Student: What is the target, and where does the binder sit on it?

Tutor: It is the kinetochore protein SPC25 from Hymenolepididae, possibly just one domain of it. The site is a mostly helical surface near the C-terminus, with hydrophobic side chains amid polar and charged ones. Every structure and binding outcome here is computed, not measured.

Student: The target sequence is MFEDTTTFQNPVLDSPDIVLRRFQRCIALEHQQNNATDWNRELAHKVSNLRKILRENRHAIDRLKSRHQKLLNEVRTQEDELQKLCAKIKFLNERLENMPCVNEDVVNSTKAVDAEVSRLSGRVAMYQDTFGLRIVRTKGHQNIQIIFSNCCEDDHTLSSYVVLRLKSEASNCKAQLVKCNPPIKDIEKLVEHYNKSDNTRSFLLILRHQFVKYYKLRKKADSKMSS

The starting binder, an 85-residue minibinder, is MSAAERFFREGLEELIEAAERGEDLREEIEYITALAFHLALDYGAPEVYREFRRRVRRVRTFDDLRLLARDFLERAQEVERRRSS

Is p.Ala3Phe + p.Glu10Met + p.Leu35Gln a better binder than that?

Tutor: No, it is predicted to be far poorer. In the starting binder, Ala3 rests against target Asp186 and Lys189, Glu10 forms a salt bridge with Lys213, and Leu35 touches Ile206. The mutant has no reliable pose, so added bulk, lost charge and polarity beside Ile206 all remain possible causes.

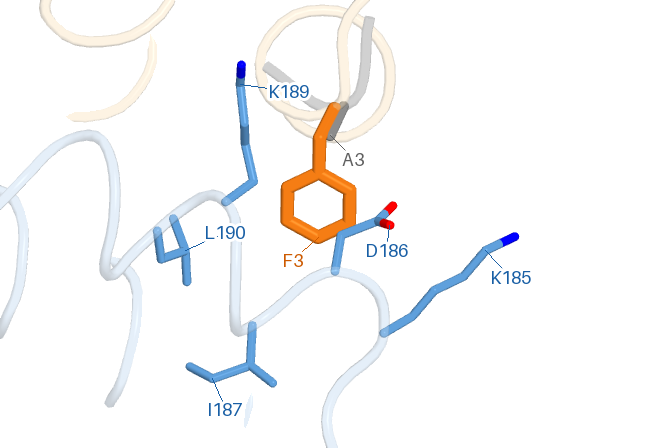
The p.Ala3Phe site, overlaid on the earlier pose near target Asp186 and Lys189, with the old side chain gray, the new one orange and target residues blue. Only one of the repeated predictions is pictured each time, with dashes for its possible hydrogen bonds; only those that persist from model to model count as bonds in the text.

Student: Does p.His38Phe + p.Leu41Tyr improve recognition of the target?

Tutor: Yes, predicted recognition improves, making this the best design so far. On the binder's second helix, His38 hydrogen-bonds to target His193 and Ser202. Phe38 gives up those bonds but keeps packing against His193 and Ile206 and adds Leu190. Tyr41 retains leucine's contact with His193, reaches Lys196 and Ser197, and hydrogen-bonds to the Lys196 backbone. Greater nonpolar contact and longer reach may both help.

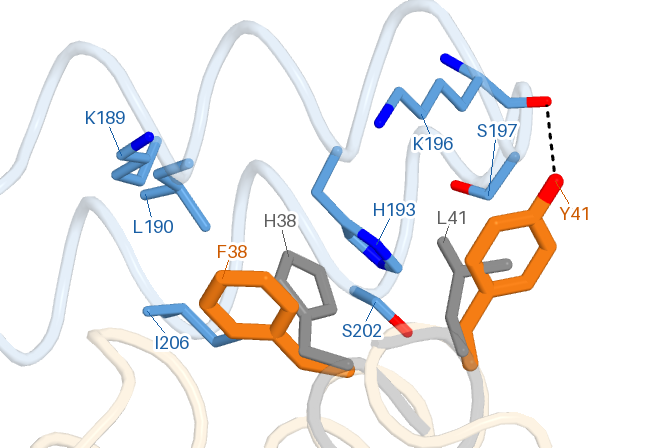
The p.His38Phe + p.Leu41Tyr sites with target Leu190, His193, Lys196 and Ile206.

Student: Keep, cut or indifferent on p.Phe7Trp + p.Leu39Ile + p.Asp42Ser?

Tutor: Keep; predicted binding improves, and we build on this mutant. On the first helix, Trp7 holds phenylalanine's contacts with target Asp186 and Gln210, and its larger ring also reaches Leu190. Ser42 hydrogen-bonds to His193, whereas Asp42 has no stable partner in the preceding design. Position 39 stays off the interface. Either new contact could account for the gain.

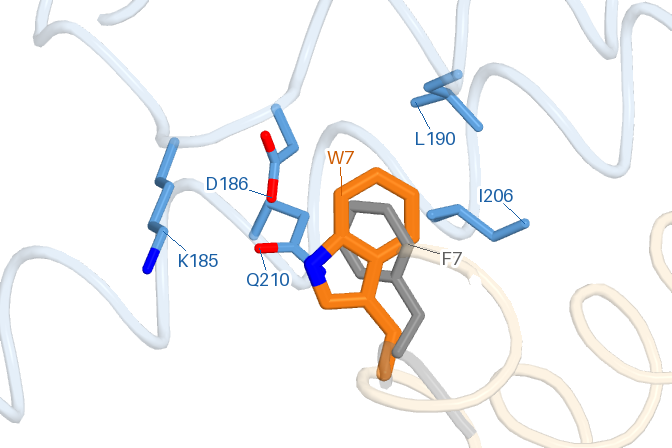
The p.Phe7Trp site with target Asp186, Leu190 and Gln210.

Student: Could p.Leu35Ala + p.Phe62Ala cost the binder some grip?

Tutor: No, the modelled grip tightens, and this becomes the best design so far. Binder Ala35 only grazes target Ile206, which Leu35 leans on, and position 62 has no lasting contact before or after. The binder shifts: Trp7 leaves Asp186 for His193 and Ile206, and Ala34 gains Leu205. Removing bulk may let the helices settle better, though neither mutation is tested alone.

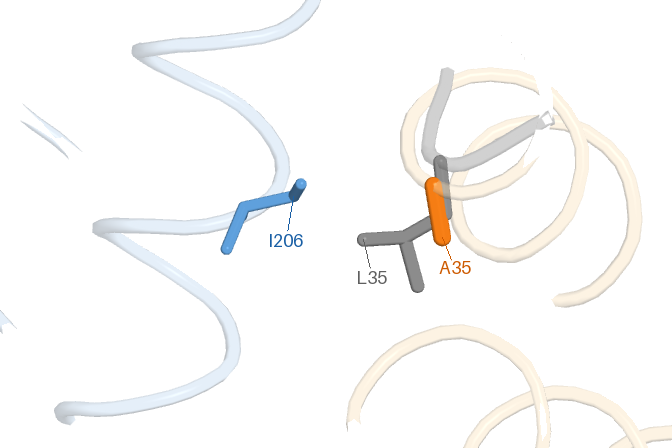
The p.Leu35Ala site beside target Ile206, with the old binder overlaid on the new pose.

Student: Is p.Glu10Gln + p.Phe38Tyr + p.Arg50Pro a better binder than the best design so far?

Tutor: No, it is predicted to be poorer. Binder Gln10 keeps the hydrogen bond to target Gln210 but loses the salt bridge to Lys213. Tyr38 adds contacts, including hydrogen bonds to the Asn199 and Phe203 backbone. Position 50 does not engage the target, but proline may disturb the third helix. Extra contacts do not guarantee a better design.

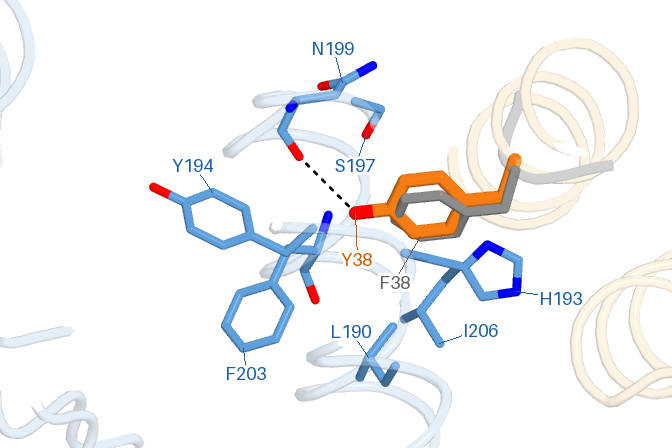
The p.Phe38Tyr site with target His193, Asn199, Phe203 and Ile206, the old binder overlaid on the new pose.

Student: Does p.Arg6Phe + p.Phe37Leu improve recognition?

Tutor: No, computed recognition worsens. Binder Arg6 pairs with target Asp186, despite lying near the positive Lys185, while Phe6 finds no regular partner. Phe37 lies against Ser197 and Asn199, but Leu37 reaches only Asn199. The pose moves and Tyr41 loses Lys196, so the cost may spread beyond the mutated positions.

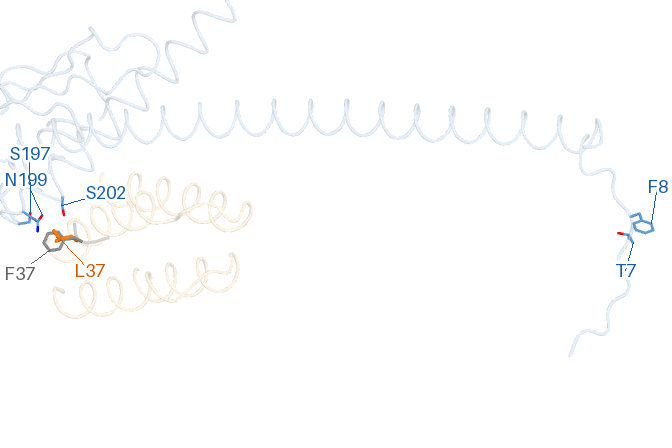
The p.Phe37Leu site with target Ser197, Asn199 and Ser202.

Student: What is your call on p.Glu14Asp + p.Phe37Glu + p.Arg57Lys?

Tutor: Cut; predicted binding worsens greatly. Binder Asp14 keeps the hydrogen bond to target His209 and gains a salt bridge to Lys213, while Glu10 loses its own. Glu37 trades ring packing for hydrogen bonds to Asn199 and Ser202, and position 57 stays clear of the target. Those bonds may not repay the cost of drawing a carboxylate out of water.

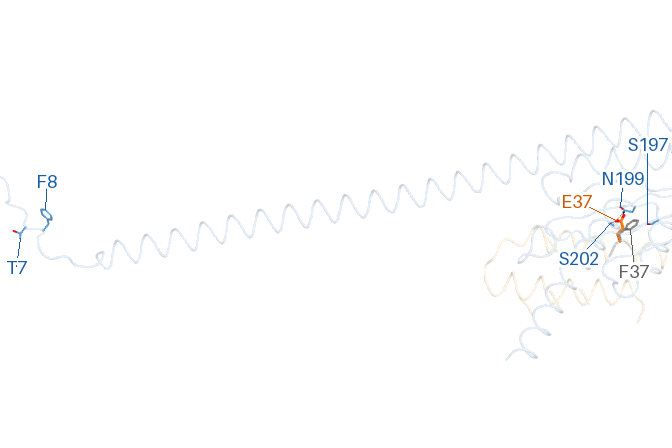
The p.Phe37Glu site with target Ser197, Asn199 and Ser202.

Student: Could p.Ala35Leu + p.Phe37Leu + p.Phe38Leu cost some grip?

Tutor: Yes, the predicted grip loosens sharply. Binder Leu35 regains target Ile206, but Leu37 loses Ser197, and Leu38 keeps Ser202 and Ile206 while losing His193 and Phe203. The pose shifts, taking Trp7 off His193 and Ile206. That fits a need for little bulk at 35 and broad rings at 37 and 38, without separating them.

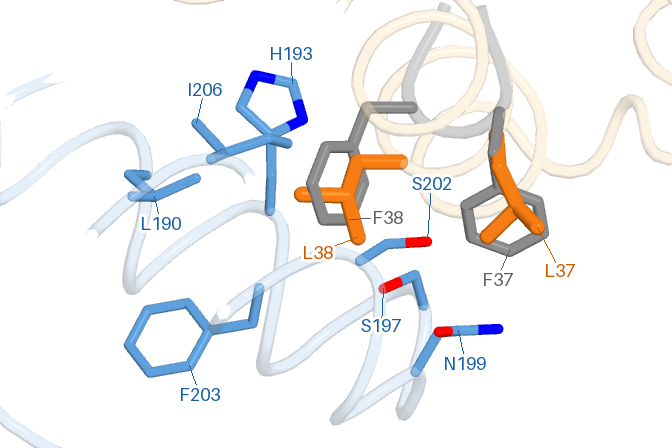
The p.Phe37Leu + p.Phe38Leu sites with target His193, Ser197, Phe203 and Ile206.

Student: Does p.Phe37Ala + p.Tyr41Arg make a better binder?

Tutor: No, a far poorer one is predicted, with no dependable placement on the target. Both binder rings covering target Lys196, Ser197 and Asn199 are gone. Alanine is probably too short to replace that packing, and arginine could put positive charge near Lys196.

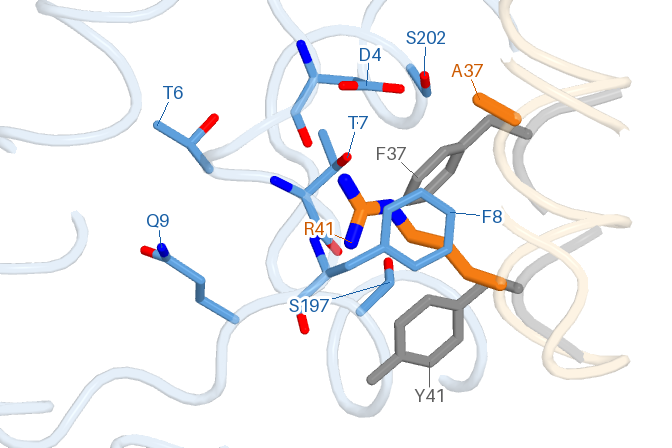
The p.Phe37Ala + p.Tyr41Arg sites, overlaid on the earlier pose near target Phe8, Ser197 and Ser202.

Student: Is recognition improved by p.Glu10Leu + p.Glu30Tyr?

Tutor: No, modelled recognition is much worse. Binder Glu10 bonds to target Gln210 and Lys213, and Glu30 pairs with Arg201. Neither replacement holds a contact, and the binder moves. These positive target residues seem to need acidic partners.

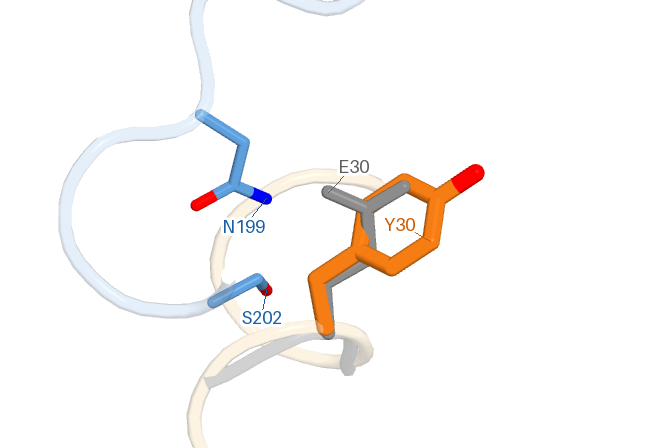
The p.Glu30Tyr site near target Asn199 and Ser202, with the old binder overlaid on the new pose.

Student: Keep or cut p.Glu28Asn + p.Val79Ala?

Tutor: Indifferent; predicted binding is about flat, so neither is carried forward. These positions, on the binder's second and fourth helices, have no persistent target contact before or after. Binder Glu14 gains a salt bridge to Lys213, without evident benefit.

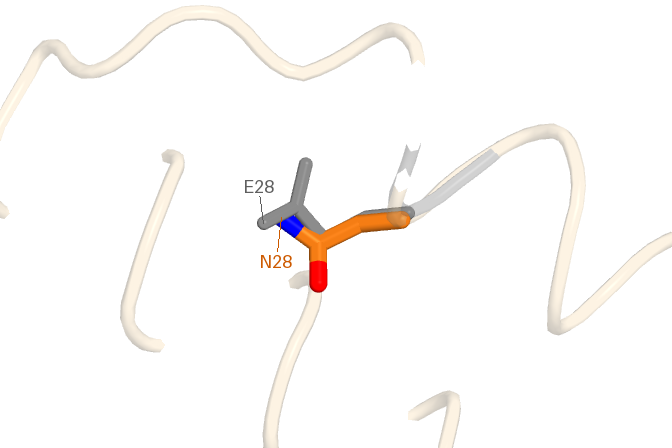
The p.Glu28Asn site, with no target residue close enough to draw.

Student: Might p.Arg6Lys + p.Glu10Asn + p.Phe37His weaken the grip?

Tutor: Yes, it is predicted to loosen considerably. Binder Lys6 stays near the like-charged target Lys185 but loses the salt bridge to Asp186. Asn10, shorter and neutral, merely brushes His209 and Lys213. His37 touches and hydrogen-bonds to Asn199 but loses Ser197. Even similar side chains may lack the necessary reach or charge.

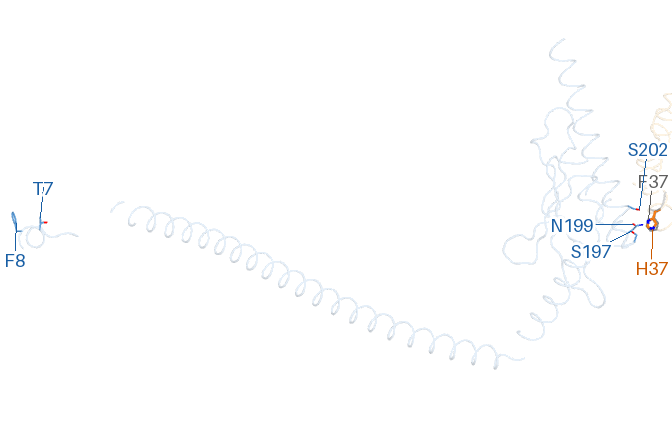
The p.Phe37His site with target Ser197, Asn199 and Ser202.

Student: Is p.Glu30Gly + p.Phe38Trp the better binder?

Tutor: No, it is predicted to be much poorer. Binder Gly30 cannot form the salt bridge to target Arg201 and may weaken its helix. Trp38 keeps His193 and Ile206 but loses Ser202 and Phe203, suggesting that the larger ring fits less well.

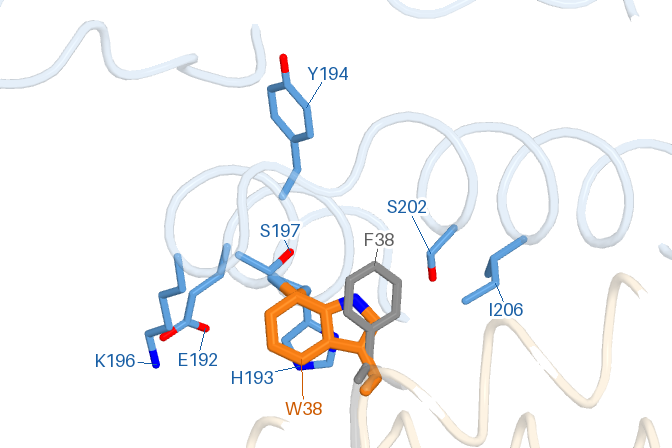
The p.Phe38Trp site with target His193, Ser202 and Ile206.

Student: Does p.Trp7Ser + p.Phe37Ser + p.Pro46Tyr improve recognition?

Tutor: No, predicted recognition falls steeply, and no trustworthy pose emerges. Serine is probably too small to replace binder Trp7 against target Leu190, His193 and Ile206, or Phe37 against Ser197 and Asn199. Pro46, in the third helix, has no firm target contact to lose, and its role is unclear.

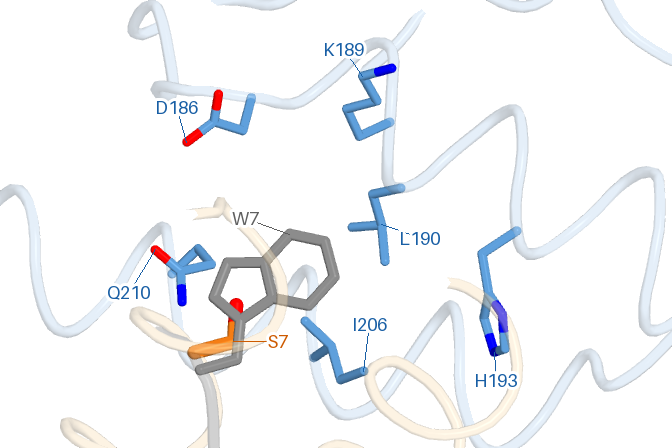
The p.Trp7Ser site with target Leu190, His193 and Ile206.

Student: And your call on p.Ala34Leu + p.Tyr41Phe + p.Arg50Lys?

Tutor: Cut; predicted binding is far worse, with no convincing pose. Binder Ala34 nestles against target Ser202, Leu205 and Ile206, where leucine may not fit. Phe41 lacks the hydroxyl that presumably bonds to the Lys196 backbone, and Arg50 lies outside the interface. The blame cannot be assigned to any single mutation.

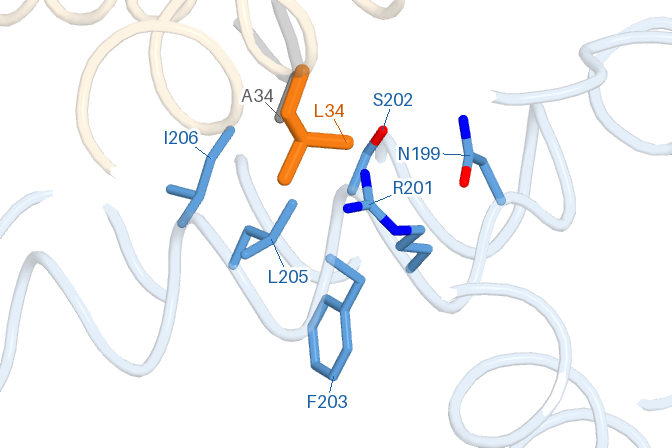
The p.Ala34Leu site, overlaid on the earlier pose near target Ser202, Leu205 and Ile206.

Student: Which design comes out best overall?

Tutor: The one carrying p.Phe7Trp + p.Leu35Ala + p.His38Phe + p.Leu39Ile + p.Leu41Tyr + p.Asp42Ser + p.Phe62Ala. It has a confidently modelled interface and is predicted to bind far better than the starting design.

Its sequence is MSAAERWFREGLEELIEAAERGEDLREEIEYITAAAFFIAYSYGAPEVYREFRRRVRRVRTADDLRLLARDFLERAQEVERRRSS

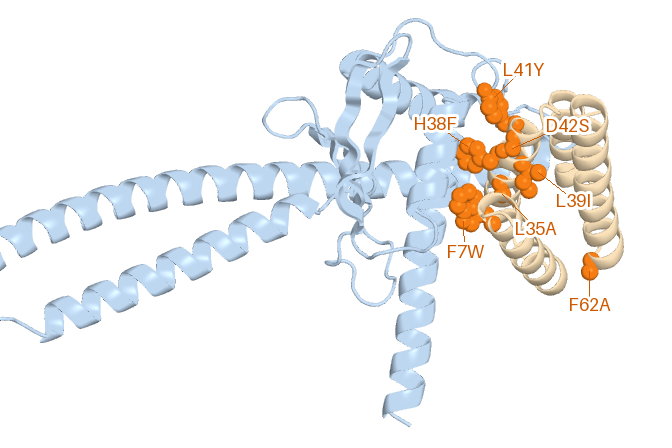
The whole final complex, with the target pale blue, the binder pale orange and side chains that differ from the start as orange spheres.

Student: So what does this target want from a binder?

Tutor: The predictions favor an aromatic center, with binder Trp7 and Phe38 sharing target His193 and Ile206, and Phe37 and Tyr41 covering Lys196, Ser197 and Asn199. Binder Tyr31 also meets Ile206, His209 and Gln210, though it is never varied. Small alanines at binder positions 3, 34 and 35 appear to allow a close approach. Around the edge, the predictions favor binder Arg6 facing Asp186, Glu10 facing Gln210 and Lys213, Glu14 facing His209, and Glu30 facing Arg201.

Because the mutations come in groups, each preference is an inference. Still, the predictions argue against removing those charges, crowding the alanines, shrinking the rings, swapping Phe37 for a polar residue, or enlarging Phe38.